Minibinder variants against the transcobalamin-like C-terminal domain from Streptococcus

The target is a transcobalamin-like C-terminal domain-containing protein from Streptococcus.

Target sequence: MKKMLKPVILASSLFLLAACAKDDANKKPEADEVKVTVSVKPEGEKADKKEVIVDQDDSVLEALDEAFDVEDDNGFVTEIEGHKQDPAKNLYWMYKVNGKMANKGAEENIVKDGDKIEFYQEVSN
Starting minibinder, the first baseline: SFYVSEEYRREIIRILEKFYSPQVVVQFRNPRMINRFANYLIEKRGEKLYDEDVKDAFDEFVEELQ

Structure prediction before any mutation:
Amino acid sequence: MKKMLKPVILASSLFLLAACAKDDANKKPEADEVKVTVSVKPEGEKADKKEVIVDQDDSVLEALDEAFDVEDDNGFVTEIEGHKQDPAKNLYWMYKVNGKMANKGAEENIVKDGDKIEFYQEVSN
Amino acid sequence: SFYVSEEYRREIIRILEKFYSPQVVVQFRNPRMINRFANYLIEKRGEKLYDEDVKDAFDEFVEELQ
């Protein structure tokens, strides 16, 4: 039987709770975090935009999923906030970072502090 | 600029699928975007489609739009 230091563990738990309470109220990123803007524009609807704080090595996909309700198939985004792709209409989710197309999938593209990430549905003409 | 055939655009997409995730390649379901890239590719590398030329031209194309 290990002698449990329950009073010490409880004191450590109380210390951790106090530290967490201090950090939860702020939008300012810690040193290993970044802040990004994620916007989502379903076909025929206005864009919805959120700022999120994520880890400095998180992907675009992880930032999207932090901000919105996302479904993916092996990193290919298929649904955001209940808005599904529709292959019969050639309607898919696409994305840009800072107004530019990317040559990496959302799951491979690592965010940078201040990134403006835009997901949008588009029907091919 | 000029318009390339549907068969030519499909071949470019087939080559890109070898190197890039579906999330990247889906951007070229827009015929205007793939035609713009095809014009860039032909100007820089010529009409013959080689895998390495298409890959390198696409990385350049993305970088120049930044």
């Amino acid at each position: 039987m290990k002698k449990m230091l329950k009073p010490v563990i409880l004191a450590s738990s109380l210390f951790l709770l106090a530290a967490c309470a201090k950090d939860d109220a702020n939008k300012k990123p810690e040193a290993d975090e970044v802040k990004v803007t994620v916007s989502v524009k379903p076909e025929g609807e206005k864009a919805d935009k959120k700022e999120v704080i994520v880890d400095q090595d998180d992907s675009v996909l992880e930032a999207l999923d932090e901000a919105f309700d996302v479904e993916d198939d092996n990193g290919f985004v298929t649904e955001i906030e209940g808005h599904k792709q529709d292959p019969a209409k050639n309607l898919y989710w696409m994305y840009k970072v800072n107004g530019k197309m990317a040559n990496k999938g959302a799951e491979e593209n690592i965010v940078k502090d201040g990134d403006k990430i835009e997901f949008y549905q588009e029907v091919s003409n | 600029s000029f318009y390339v055939s549907e068969e030519y655009r499909r071949e470019i997409i087939r080559i890109l699928e070898k190197f890039y995730s579906p999330q990247v390649v889906v951007q070229f379901r827009n015929p205007r975007m793939i035609n713009r890239f095809a014009n860039y590719l032909i100007e820089k590398r010529g009409e013959k489609l080689y895998d390495e030329d298409v890959k390198d031209a696409f990385d350049e194309f993305v970088e120049e739009l930044q």

The structures are computed models, and every effect on binding given here comes from a computed interface score, not from an experiment.

1. The predicted binding call for Q23K together with M33S against the target was a loss, so the starting design stayed the baseline. In that design, Gln23 on helix 2 of the binder lay against the target's Phe76, Tyr95 and Gly105, and its side chain hydrogen-bonded to the backbone of the target's Val77 and Trp93. Met33, on helix 3, rested on the target's Met101. The model could not place this variant reliably, so its new contacts are unknown. One possible reason is that serine, small and polar, was a poor replacement for methionine beside another methionine. The two mutations were not separated.

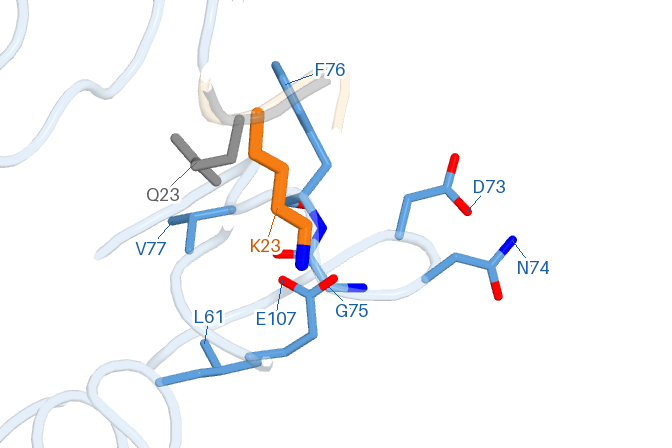
Close-up of Q23K laid onto the earlier design's pose, with the old side chain in gray, the new one in orange and the target's Leu61, Asp73, Asn74, Gly75, Phe76, Val77 and Glu107 in blue. These views use one predicted model apiece and draw its polar contacts as dashes; a bond that most other predictions lack is treated as absent in the text.

2. With the mutations Q23V and M33I, predicted binding was much weaker than the baseline's, and neither was kept. The same two binder positions were involved: Gln23, with its hydrogen bonds to the backbone of the target's Val77 and Trp93, and Met33, against the target's Met101. Again the model gave no dependable placement. Valine's side chain cannot hydrogen-bond, so the links made by Gln23 would have had no replacement, which may explain much of the drop. Isoleucine is still greasy, like methionine, but its own effect cannot be read from this pair.

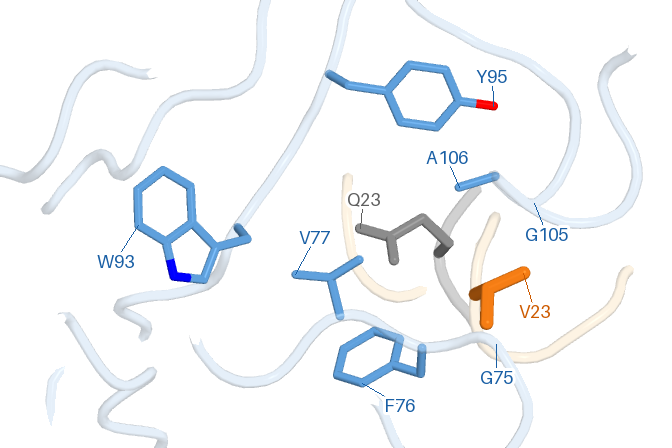
Close-up of Q23V with the target's Gly75, Phe76, Val77, Trp93, Tyr95, Gly105 and Ala106.

3. Computed for Y50K plus L65Q: much tighter binding to the target. Both mutations were carried forward into a new baseline. Residue 50 sits in a binder loop and had no lasting contact with the target as tyrosine or as lysine. Residue 65 is in the loop at the binder's C-terminal end. Leu65 had made no stable contact, whereas Gln65 lay against the target's Lys100 and Met101, its side chain hydrogen-bonded to the backbone of Met101, and its own backbone hydrogen-bonded to Lys100. Neighboring Gln66 gave up its contact with Lys100. The likely reason for the gain is that glutamine brought a polar group that leucine lacks.

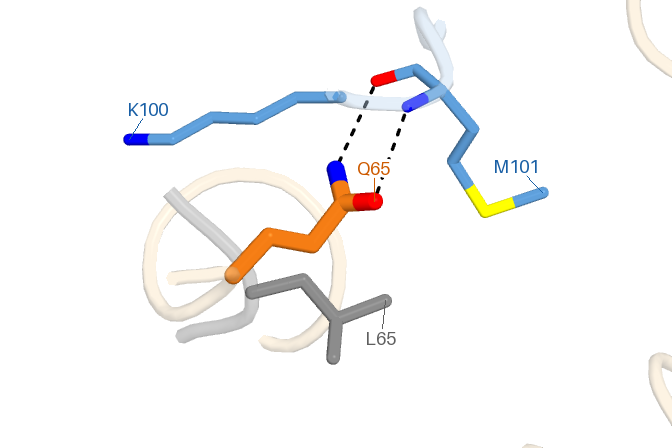
Close-up of L65Q with the target's Lys100 and Met101.

4. From what the model said, V26W with Q65Y likely diminished binding by a large margin, and the baseline was unchanged. Val26, on helix 2, had packed against the target's Phe76 and Tyr92. Trp26 kept both and added Ser124, including a hydrogen bond from the binder's backbone. Tyr65, however, held none of Gln65's contacts. Nearby, Ser21 lost its side-chain hydrogen bond to the backbone of the target's Gly105, and Gln23 lost its bonds to Val77 and Trp93. Gln27 gained contacts with Met94 and Tyr95, and Gln66 touched Lys100 again. Tryptophan's bulk may have pushed its neighbors out of place, so that extra contact at one position came at the expense of others.

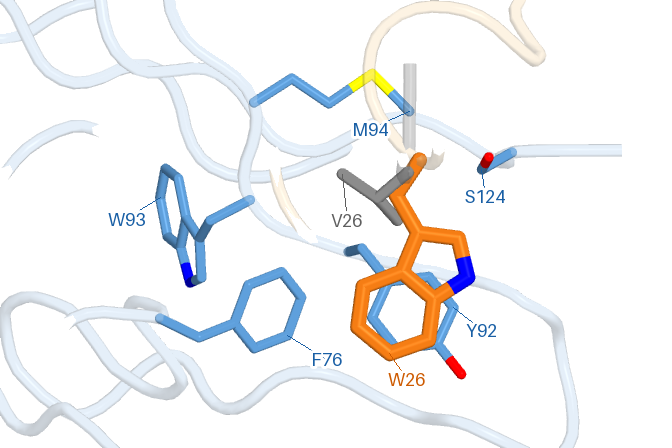
Close-up of V26W with the target's Phe76, Tyr92, Trp93, Met94 and Ser124.

5. The predicted binding call for Y3F and Q65L against the target was a large loss, and the baseline kept Tyr3 and Gln65. Residue 3, in a loop near the binder's N-terminus, had no lasting target contact before or after. Leu65 lost the packing on Lys100 and Met101 and both hydrogen bonds. Binder residue Phe58 gained contact with Met101, and Gln66 with Lys100, but these did not make up the difference. The result fits the idea that a polar side chain is useful at position 65, although Y3F came along with the change.

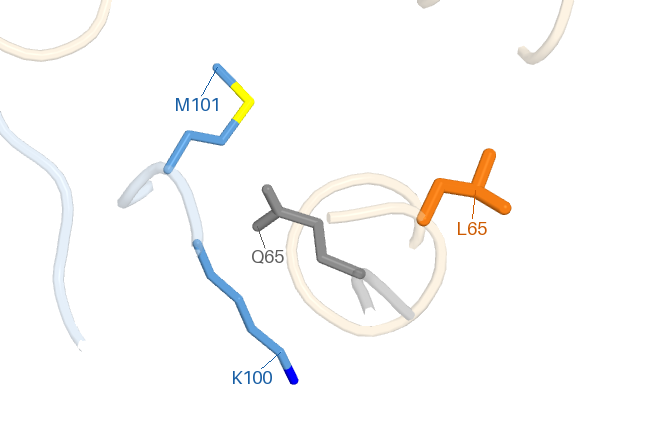
Close-up of Q65L with the target's Lys100 and Met101.

6. With the mutations F28W and F58M, predicted binding was weakened relative to the baseline, which therefore stood. Residue 28, on helix 2, touched the target's Met101 as phenylalanine and still did as tryptophan. On helix 4, Phe58 had rested on the target's Asn103, while Met58 made no stable contact. Gln23 also lost its hydrogen bonds to the backbone of Val77 and Trp93. Gln27 exchanged its bond to the backbone of Ala102 for one to Tyr95 and picked up Met94. The loss may stem from the larger tryptophan unsettling the neighboring glutamines, but F58M could have contributed too.

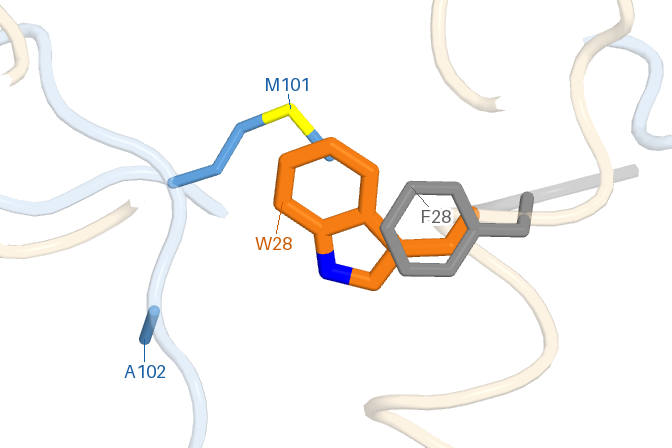
Close-up of F28W with the target's Met101 and Ala102.

7. Computed for Y20F, V26P and D59E: much weaker binding to the target. None was carried forward. In the baseline, Tyr20 in a binder loop lay against the target's Asn103, Val26 covered Phe76 and Tyr92, and Asp59 on helix 4 hydrogen-bonded to Asn103. The model gave no trustworthy position for the variant, so what became of these contacts is unknown. Proline fits poorly inside a helix, which makes V26P a plausible culprit, but the three mutations were tried only as a set.

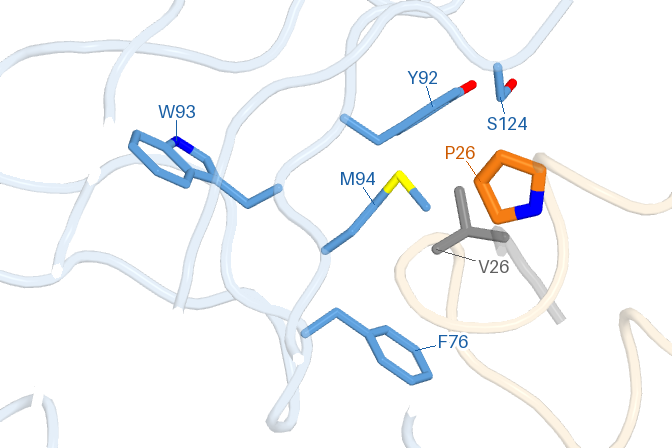
Close-up of V26P with the target's Phe76, Tyr92, Trp93, Met94 and Ser124.

8. From what the model said, P22F, R29Q and D59Y together likely diminished binding strongly, and the baseline remained in place. Pro22, at the start of helix 2, had lain against the target's Phe76. Arg29, further along that helix, packed on Asn90 and Tyr92 and hydrogen-bonded to Asn90, while its backbone bonded to Ser124. Asp59 hydrogen-bonded to Asn103. With no reliable model of the variant, the contacts cannot show which change mattered most. Replacing the small, charged aspartate with a bulky tyrosine is one possible source of trouble.

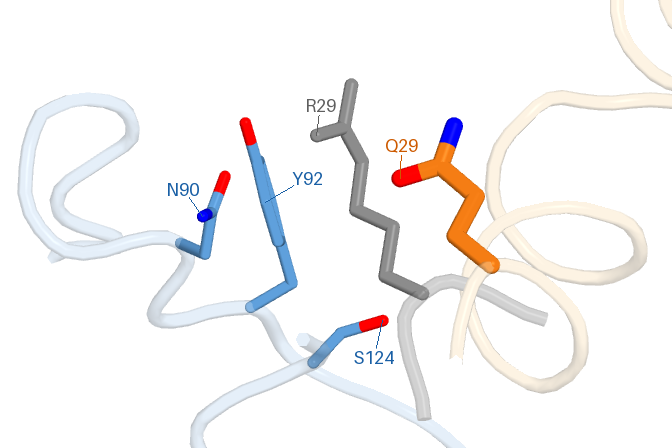
Close-up of R29Q with the target's Asn90, Tyr92 and Ser124.

9. The predicted binding call for R29A with V62I against the target was a large loss, and both were dropped. Arg29 had the contacts just described with the target's Asn90, Tyr92 and Ser124. Val62, on helix 4, lay against the target's Met101, Ala102 and Asn103. The variant could not be placed with confidence. Alanine is probably too short to cover the surface that arginine had covered, though the part played by V62I is unresolved.

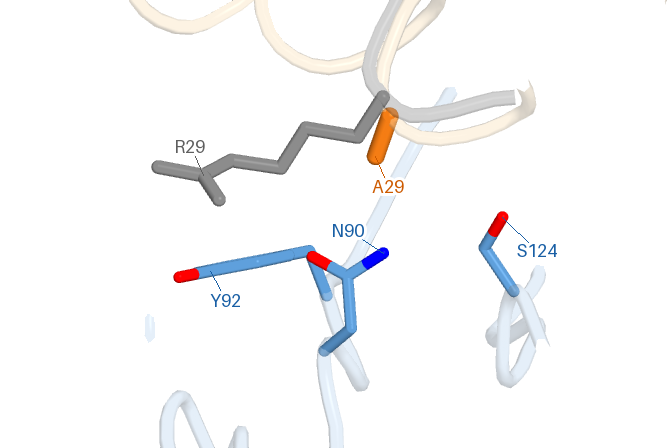
Close-up of R29A with the target's Asn90, Tyr92 and Ser124.

10. With the mutations D59A, F61L and Q66N, predicted binding was weaker than the baseline's, and the baseline did not change. On helix 4, Ala59 lost the hydrogen bond to the target's Asn103, and Leu61 lost the contact Phe61 had made with Met101. Residue 66 only grazed Lys100 either way. Elsewhere, Tyr20 came away from Asn103, Arg29 lost its hydrogen bond to Asn90, and Val62 left Ala102. Gln27 gained Met94, and Phe58 gained Met101. Alanine has no polar side chain with which to replace aspartate's bond, a likely part of the loss.

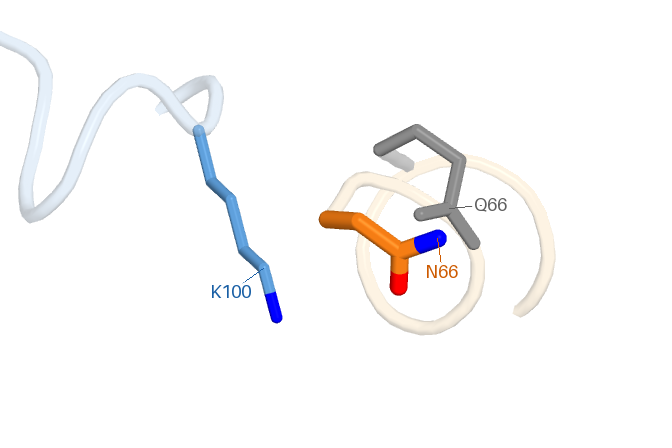
Close-up of Q66N with the target's Lys100.

11. Computed for R29L and M33I: tighter binding to the target. Both entered the new baseline. Leu29 gave up arginine's hydrogen bonds to Asn90 and Ser124 but still packed against the target's Asn90 and Tyr92. Ile33 kept the contact with Met101. Around them, Val24 reached Ala102, Gln27 reached Met94 and Phe58 reached Met101, while Val62 lost Ala102. Leucine may suit this spot because it is greasy, unlike glutamine, and larger than alanine. M33I had also been part of a losing pair, so its own contribution remains open.

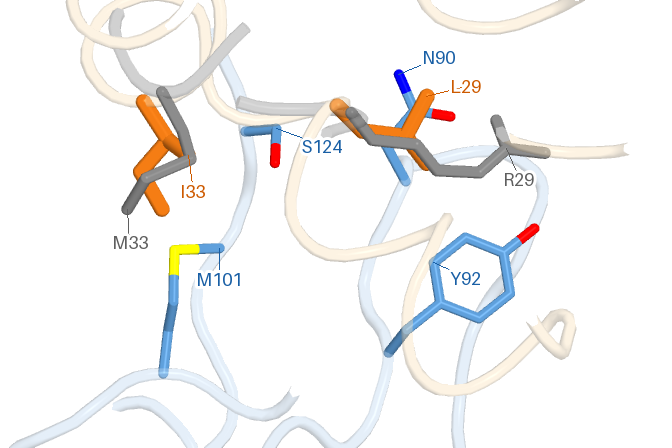
Close-up of R29L and M33I with the target's Asn90, Tyr92, Met101 and Ser124.

12. From what the model said, L29Y, F58W and Q65M likely diminished binding by a large margin, so the baseline held. Tyr29 kept the packing on the target's Asn90 and Tyr92. Trp58 stayed on Met101 but left Asn103. Met65 lost its contacts with Lys100 and Met101, including the side-chain hydrogen bond to the backbone of Met101. Binder residues Phe28 and Phe61 also lost Met101, and Val24 lost Ala102. A new salt bridge between the binder's Glu63 and the target's Lys100 did not offset this. Methionine cannot stand in for glutamine's hydrogen bond, which probably contributed.

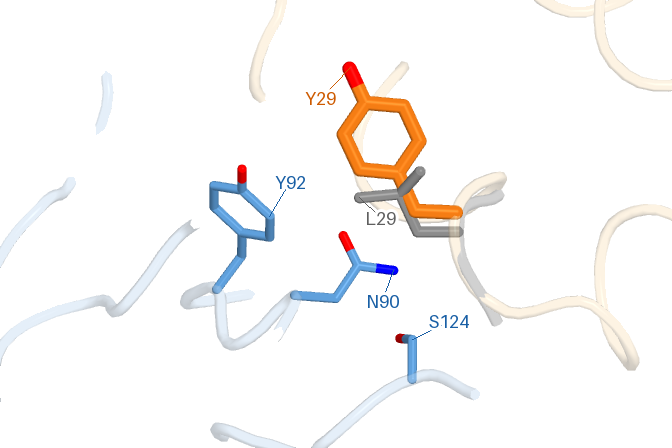
Close-up of L29Y with the target's Asn90, Tyr92 and Ser124.

13. The predicted binding call for F19L and K48E against the target was essentially no change, and the pair was not carried forward. Residue 19, on helix 1, and residue 48, in a loop, made no lasting target contact before or after. The binder's Glu63 formed a salt bridge with the target's Lys100, yet the prediction hardly moved; the contacts do not say why.

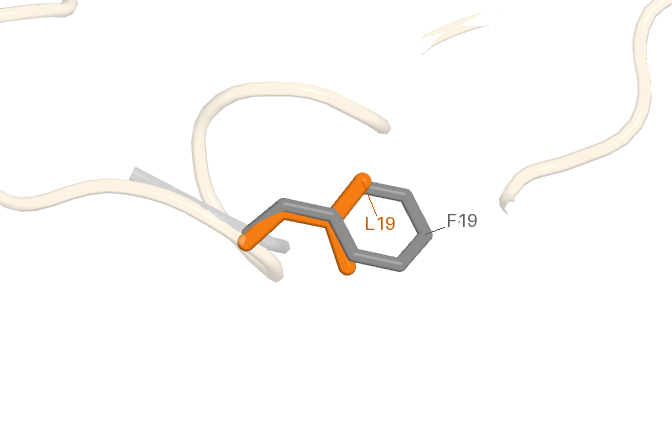
Close-up of F19L, with no target residue close enough to be drawn.

14. With the mutations Y20F, R45Y and F58L, predicted binding improved relative to the baseline, and all three were carried forward. Phe20 touched the target's Asn103 only lightly, where Tyr20 had packed against it. Residue 45, on helix 3, had no stable contact in either form. Leu58 kept Asn103 but gave up Met101. Gln27 gained Ala102, Val62 gained Met101, and Glu63 packed against Lys100 while losing a backbone hydrogen bond to it. Val24 and Phe61 each lost a contact. These mixed changes do not clearly explain the gain.

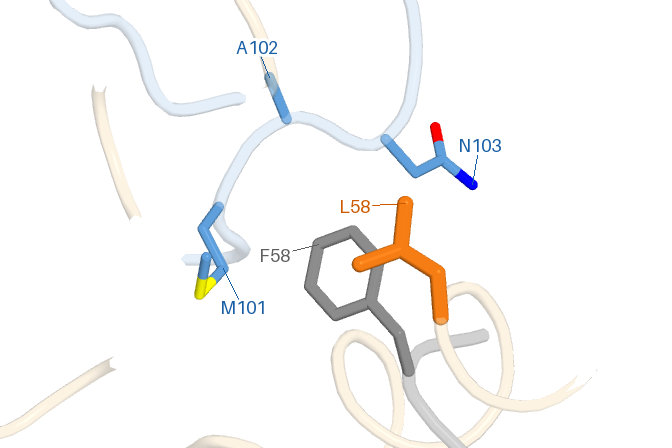
Close-up of F58L with the target's Met101, Ala102 and Asn103.

15. Computed for S21T, F28M and I33R: much weaker binding to the target. The baseline was retained. Ser21, in a binder loop, had only brushed the target's Gly105, while Phe28 and Ile33 both lay against Met101. The variant had no dependable modelled position. Arginine would have put a charge where a greasy side chain had met Met101, a likely problem, but the other two mutations may have added to it.

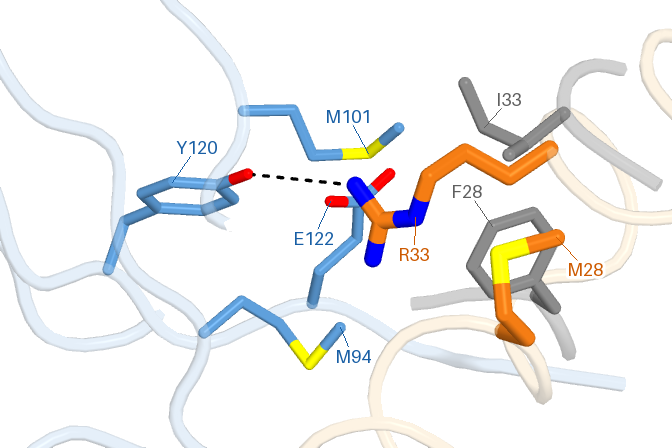
Close-up of I33R and F28M with the target's Met94, Met101, Tyr120 and Glu122.

16. From what the model said, F20Y with Q23N likely diminished binding strongly, and neither was adopted. Tyr20 touched the target's Asn103 as lightly as Phe20 had. Asn23 still packed against Phe76 and Tyr95, and added Gly105, but its side chain now hydrogen-bonded to the backbone of Ala106 rather than to Val77 and Trp93. Asparagine is shorter than glutamine, which may be why it missed the original partners.

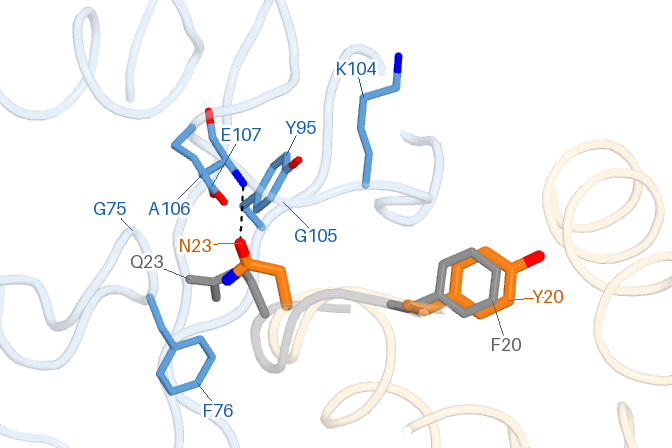
Close-up of Q23N and F20Y with the target's Gly75, Phe76, Tyr95, Lys104, Gly105, Ala106 and Glu107.

The best design overall was the baseline set by Y20F, R45Y and F58L, which also carried Y50K, L65Q, R29L and M33I. Its predicted binding was far better than the starting design's.

Final design: SFYVSEEYRREIIRILEKFFSPQVVVQFLNPRIINRFANYLIEKYGEKLKDEDVKDALDEFVEEQQ

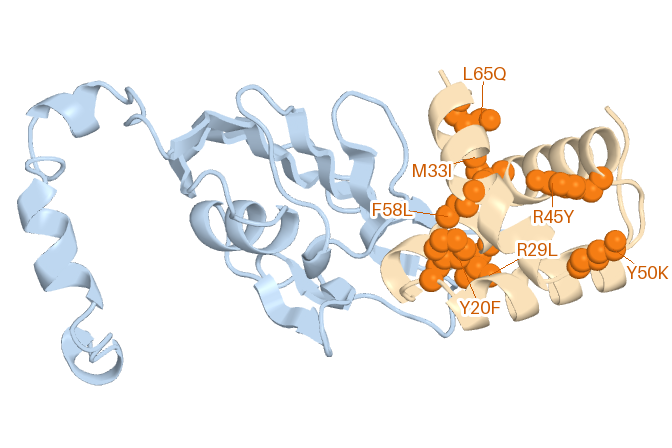
The whole final complex, with the target in pale blue, the binder in pale orange and the side chains that differ from the start as orange spheres.

What this target wants from a binder, as far as the predictions go, is a helix 2 that fits closely, backed by helices 3 and 4. Position 23 favors glutamine, which can bond to the backbone of Val77 and Trp93; lysine, valine and asparagine all appeared in losing variants. Position 26 favors a modest greasy side chain against Phe76 and Tyr92, with tryptophan and proline best avoided. Position 29 favors leucine beside Tyr92. Position 33 favors a greasy residue against Met101, not serine or arginine, and Phe28 seems best left alone.

On helix 4, the predictions favor keeping Asp59 for its hydrogen bond to Asn103, with leucine at 58 and valine at 62. Glu63 suits the positive charge of Lys100, though gaining that salt bridge did not by itself mark a better variant. Glutamine at 65 came with a large gain, and every replacement came with a large loss, yet it makes no listed contact in the final model, so its role there is uncertain. Most of these mutations were tested in company, so each preference is a lead to test singly, not a settled rule.